Shaping a minibinder for a Bacillota helix-turn-helix protein

The binder covers a broad, mostly helical surface of its target, a DNA-binding helix-turn-helix protein from Bacillota. Hydrophobic side chains fill the middle of this surface, and polar and charged ones line its edges.

The target sequence: MCKADYTENVKLAILWSVIKLKNRVQELRKQRRLSQSELADAVEVTRQTIISLENGKYNASLMLAHKIARYFDLTIEEVFLFEEDE

The 94-residue starting binder: SRKKMRKYIAKISKVLLLSDEEKAIARRMSPRSALRMLLIQLLSIIRYAFRREAGEEDEEEDDAELAEIAARFSKKQIRRMKKVALEIADDLLN

Every structure and binding effect described here is computed rather than measured. Each variant is built on the template, the best design so far, and its substitutions carry forward only if it becomes the new template. Residues belong to the binder unless marked as the target's.

The first variant is L18M/L39F/S44K/K82I. In helix 3, L39 touches target L15 and I19, and S44 target W16. In helix 5, K82 forms a salt bridge with target E8 and a hydrogen bond with target N9. Relative to the template, the predicted association weakens greatly. K44 reaches target N59, but F39 loses target I19 and I82 has no lasting partner, so the missing charge may matter.

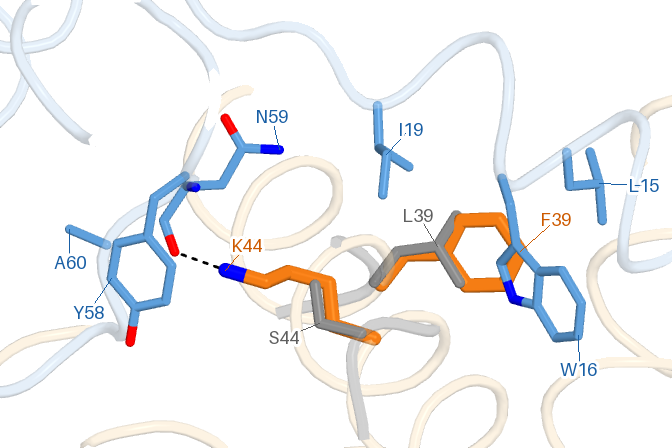
S44K and L39F near target L15, W16, I19 and N59, with old side chains gray, new ones orange and target residues blue. In every panel, a dashed line is a polar contact in that particular model; the text goes by what most predictions agree on, which may be fewer bonds.

R47K/L86K changes R47, against target W16, and L86, against target E8 and L12. With this pair present, the binder's hold is expected to loosen. K86 pairs with target E8 while K82 loses its contacts, suggesting that the lysines compete.

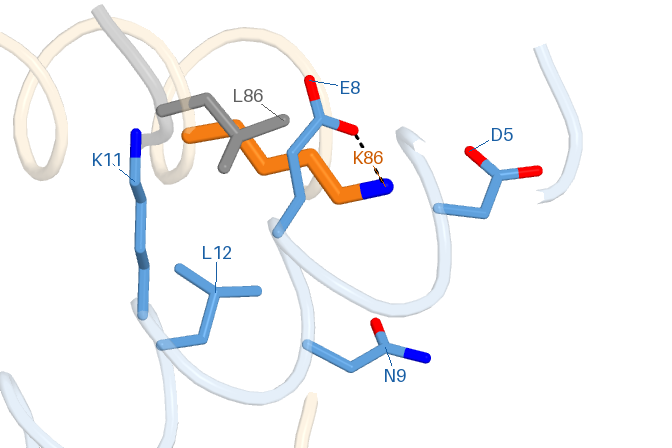
L86K beside target E8, K11 and L12.

In E21A/L38A/E60D/E65N, E21 starts against target M63, L38 against target L62, and E65, in helix 4, hydrogen-bonded to target Y58 and S61. For predicted binding, the set is detrimental. N65 bonds to target T49 instead, and the alanines seem too short to preserve the packing.

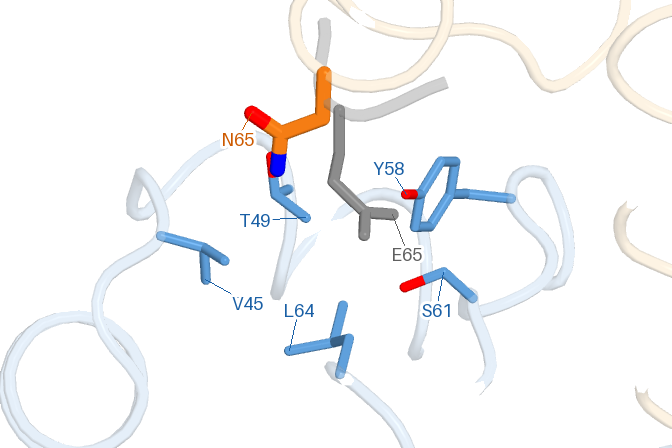
E65N with target T49, Y58 and S61.

M29K/R36A/L43I/E65D includes loop residue M29, which rests on target I76 and E77, and R36, on target F82 and E84. The modelled association is much weaker than the template's. K29 gains a salt bridge to target E77, but A36 loses target E84 and D65 keeps only its hydrogen bonds. Lost packing may outweigh the new charge pair.

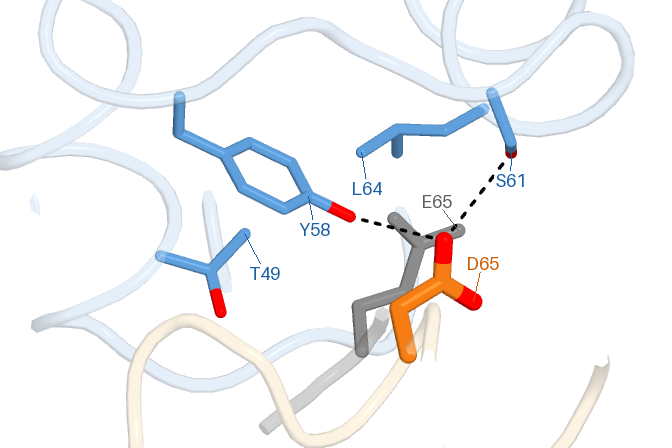
E65D with target Y58, S61 and L64.

Q41E/K82R alters Q41, which hydrogen-bonds to the backbone of target L62, and the lysine paired with target E8. With both in place, the hold is predicted to tighten, and this becomes the template. E41 keeps the backbone bond, while R82 keeps its polar partners and adds packing against target E8. Either could help, as a carboxylate accepts hydrogen bonds well and arginine preserves the positive charge.

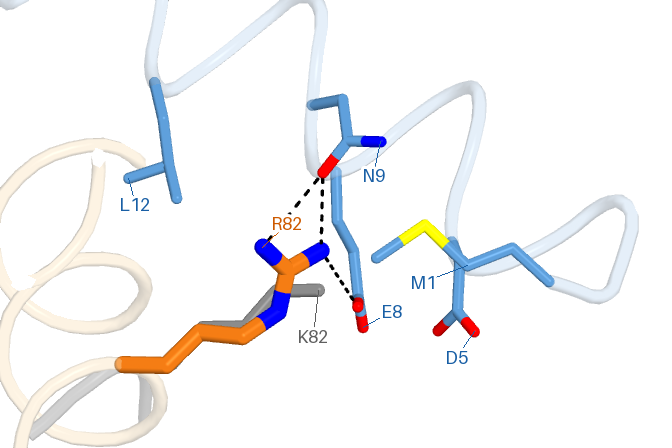
K82R beside target E8, N9 and L12.

E22K/M29I/E65D/R82M replaces that arginine, along with residues touching target M63, I76 and Y58. For computed binding, this is highly detrimental. M82 touches only target A4 and D65 loses target Y58, again pointing to the charge at 82 as one possible cause.

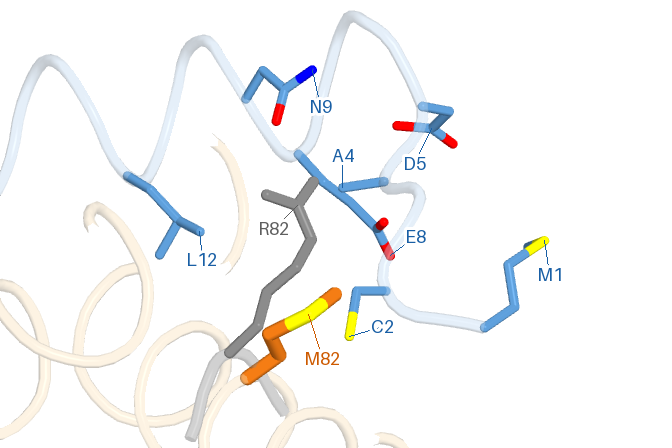
R82M with target A4, E8 and N9.

F50A/A64Q changes F50, which grazes target N9, and A64, which has no regular partner. Against the template, the predicted association is essentially unaltered. A50 loses touch and Q64 only brushes target T46, so both appear peripheral here.

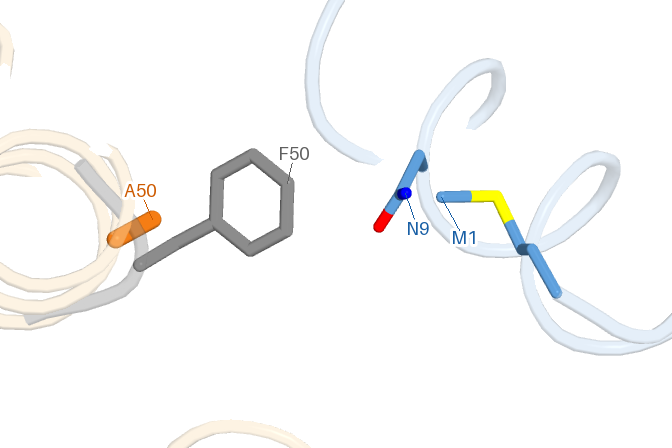
F50A near target M1 and N9.

M29Y/L43F puts rings in place of M29, on target I76, E77 and F82, and L43, on target L15, W16 and I19. Given these substitutions, the hold is expected to loosen sharply. F43 adds target L12, but Y29 loses target F82, and S30 its backbone bond to target E77. The rings may unsettle neighboring contacts.

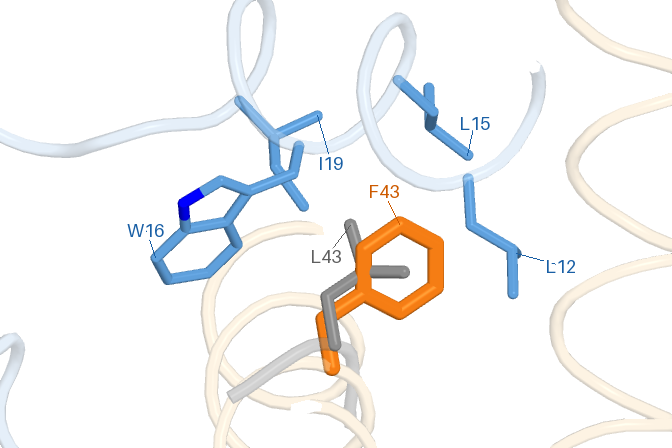
L43F among target L12, L15, W16 and I19.

E21K/F50W/I69L/R82Y changes E21 on target M63, two marginal contacts, and the arginine paired with target E8. The predicted effect on binding is strongly detrimental. W50 and Y82 both lie against target L12, which apparently cannot make up for the lost polar bonds.

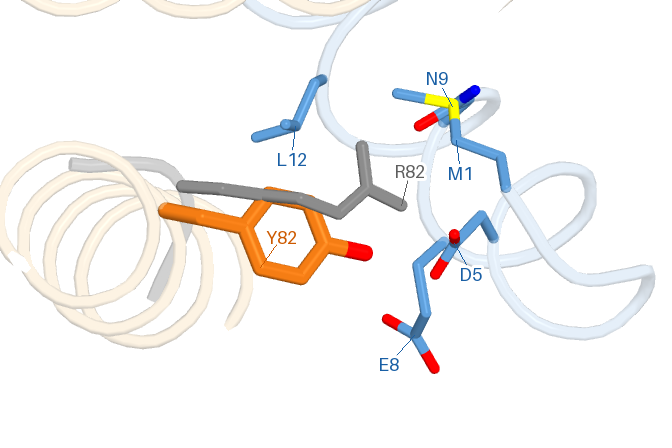
R82Y beside target E8, N9 and L12.

R36I/I40A/I69K/D90G involves R36 on target F82, I40 on target I19, L21 and N59, and D90, salt-bridged to target K11. The modelled association stays about level with the template's. I36 keeps its partner, A40 loses only target I19, and the salt bridge disappears, suggesting some tolerance at these positions.

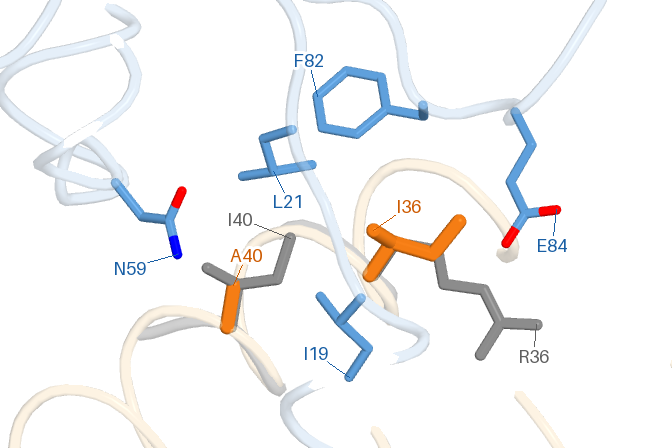
I40A and R36I with target I19, L21, N59 and F82.

E41R/E65L replaces E41, bonded to the target L62 backbone, and E65, now just resting on target Y58. With this pair, the computed hold loosens. L65 retains its contact, but R41 loses the bond, plausibly because arginine's side chain cannot accept a hydrogen bond.

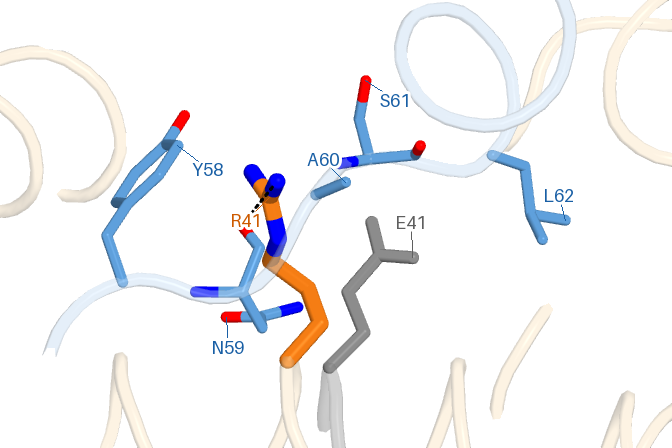
E41R near target S61 and L62.

M29Y/R32W/I46G/R82N revisits M29 and removes two arginines, R32, paired with target E84 and D85, and R82, paired with target E8. As far as predicted binding goes, it is very detrimental. Y29 hydrogen-bonds to target H66, probably too little compensation for the vanished salt bridges.

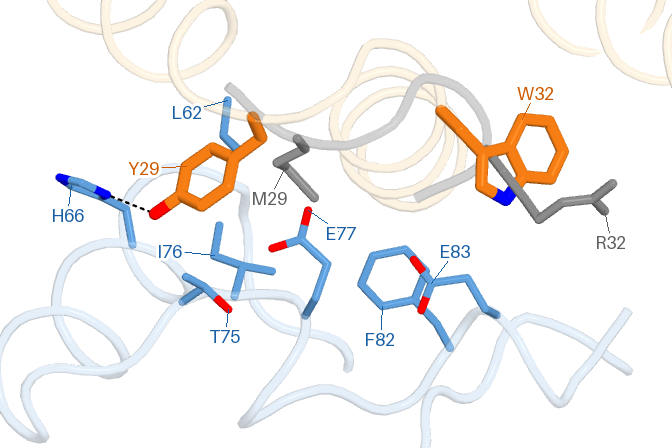
M29Y and R32W with target H66, I76, E77 and F82.

E41M/A85R changes the partner of the target L62 backbone, plus A85, which skims target L12 and L15. Compared with the template, the predicted association weakens greatly. R85 finds no partner, M41 loses the backbone bond, and packing thins along binder residues 37 to 39. That bond may help seat helix 3.

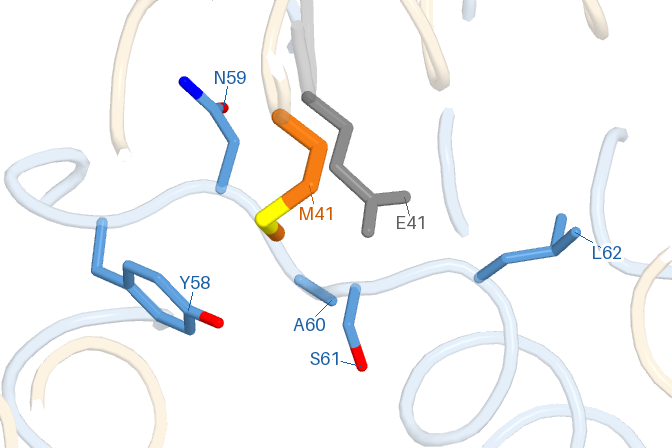
E41M near target S61 and L62.

In E21Q/E22R/R36H/F50Y, both helix 2 glutamates start on target M63, and R36 on target F82. With these changes, the hold is expected to slacken. H36 shifts to target I19, K20 and L81, while M37 loses target L62, A65 and F80. That lost hydrophobic packing is a possible cause.

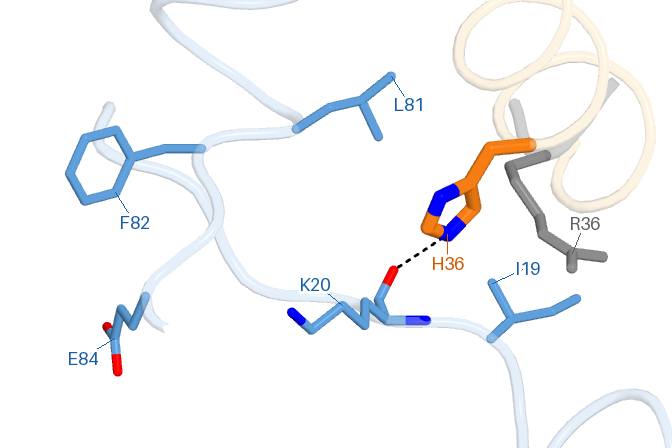
R36H among target I19, K20, L81 and F82.

I25F/I69L/R82Y/L92A enlarges I25, which sits on target L62, M63 and H66, and again replaces the arginine facing target E8. For modelled binding, the combination is severely detrimental. F25 keeps its partners and Y82 bonds to target N9, leaving the missing salt bridge as a likely contributor.

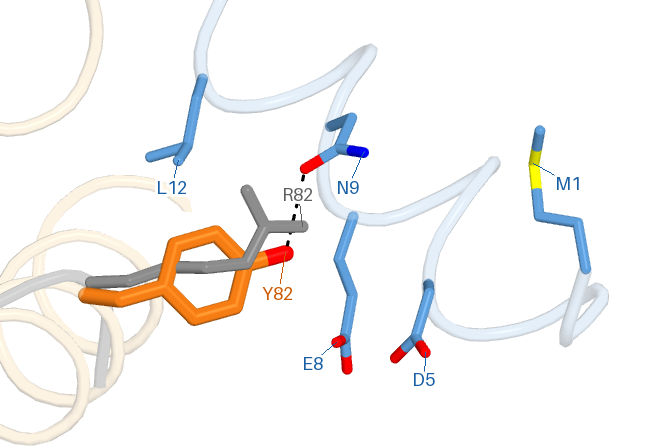
R82Y with target D5, E8, N9 and L12.

E22R/E41Q/I46V/D63E restores glutamine opposite target L62 and lengthens loop residue D63, which bonds to target T49 and touches target Y58. The predicted association is weaker than the template's. E63 disengages, perhaps fitting poorly, and Q41 misses the backbone bond. Glutamine makes that bond in the starting design, so its chemistry alone does not explain the loss.

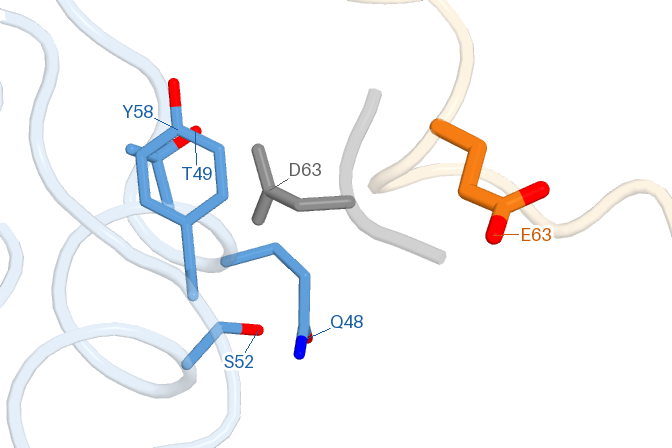
D63E near target T49 and Y58.

E21Q/E22M/L43F/L93F alters the glutamates on target M63, L43 on target L15, W16 and I19, and L93 on target K11 and I14. With this set, the computed hold loosens. Both phenylalanines touch target L15, while L39 loses target L15 and I19, which suggests crowding.

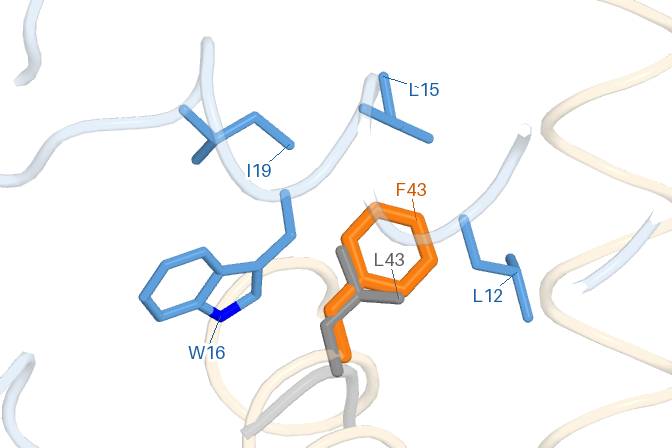
L43F against target L12, L15, W16 and I19.

I40L/D63P/A64Q/R82K changes I40 on target I19, L21 and N59, D63 on target T49 and Y58, the unengaged A64, and R82 opposite target E8. For predicted binding, it is beneficial, and it becomes the template. L40 and K82 keep their partners, P63 packs without the old hydrogen bond, and Q64 meets target T46. Nearby, E59 and E60 gain target Q48 and S52, respectively. Proline may organize this loop, though no substitution can be credited alone.

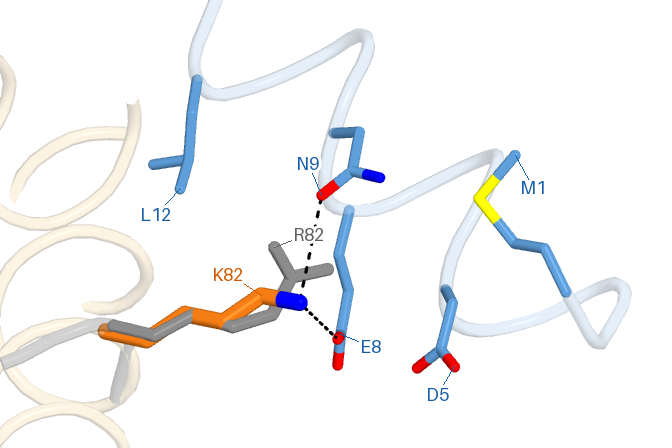
R82K beside target E8, N9 and L12.

The best design overall differs from the start by I40L/Q41E/D63P/A64Q and has a confidently predicted interface: SRKKMRKYIAKISKVLLLSDEEKAIARRMSPRSALRMLLLELLSIIRYAFRREAGEEDEEEDPQELAEIAARFSKKQIRRMKKVALEIADDLLN

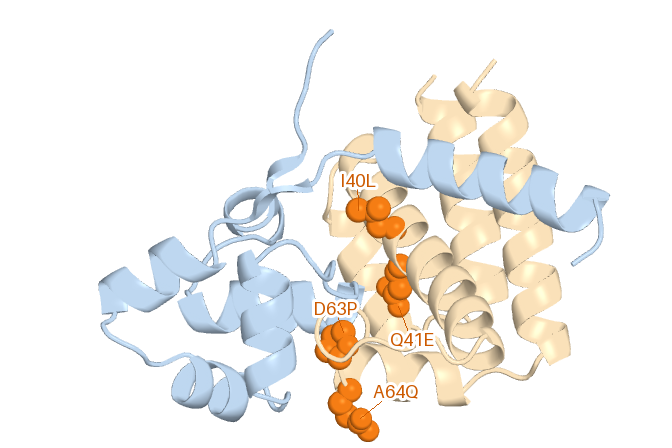
The final complex, with the target pale blue, the binder pale orange and side chains that differ from the start as orange spheres.

The predictions favor a hydrophobic center on helix 3, with M37 against target L62, A65, I76, F80 and F82, and leucines at 39, 40 and 43 covering the patch around target L15 and I19. They also favor a hydrogen-bond acceptor such as glutamate at 41 for the target L62 backbone, and lysine or arginine at 82 for target E8 and N9. Around these, the preferred design keeps M29 on target I76 and sets P63 and E65 against target T49 and Y58.

They disfavor an uncharged residue at 82, a competing lysine at 86, arginine or methionine at 41, aromatic rings at 29 or 43, and shorter side chains at 65. Because every variant combines substitutions, each of these preferences remains an inference.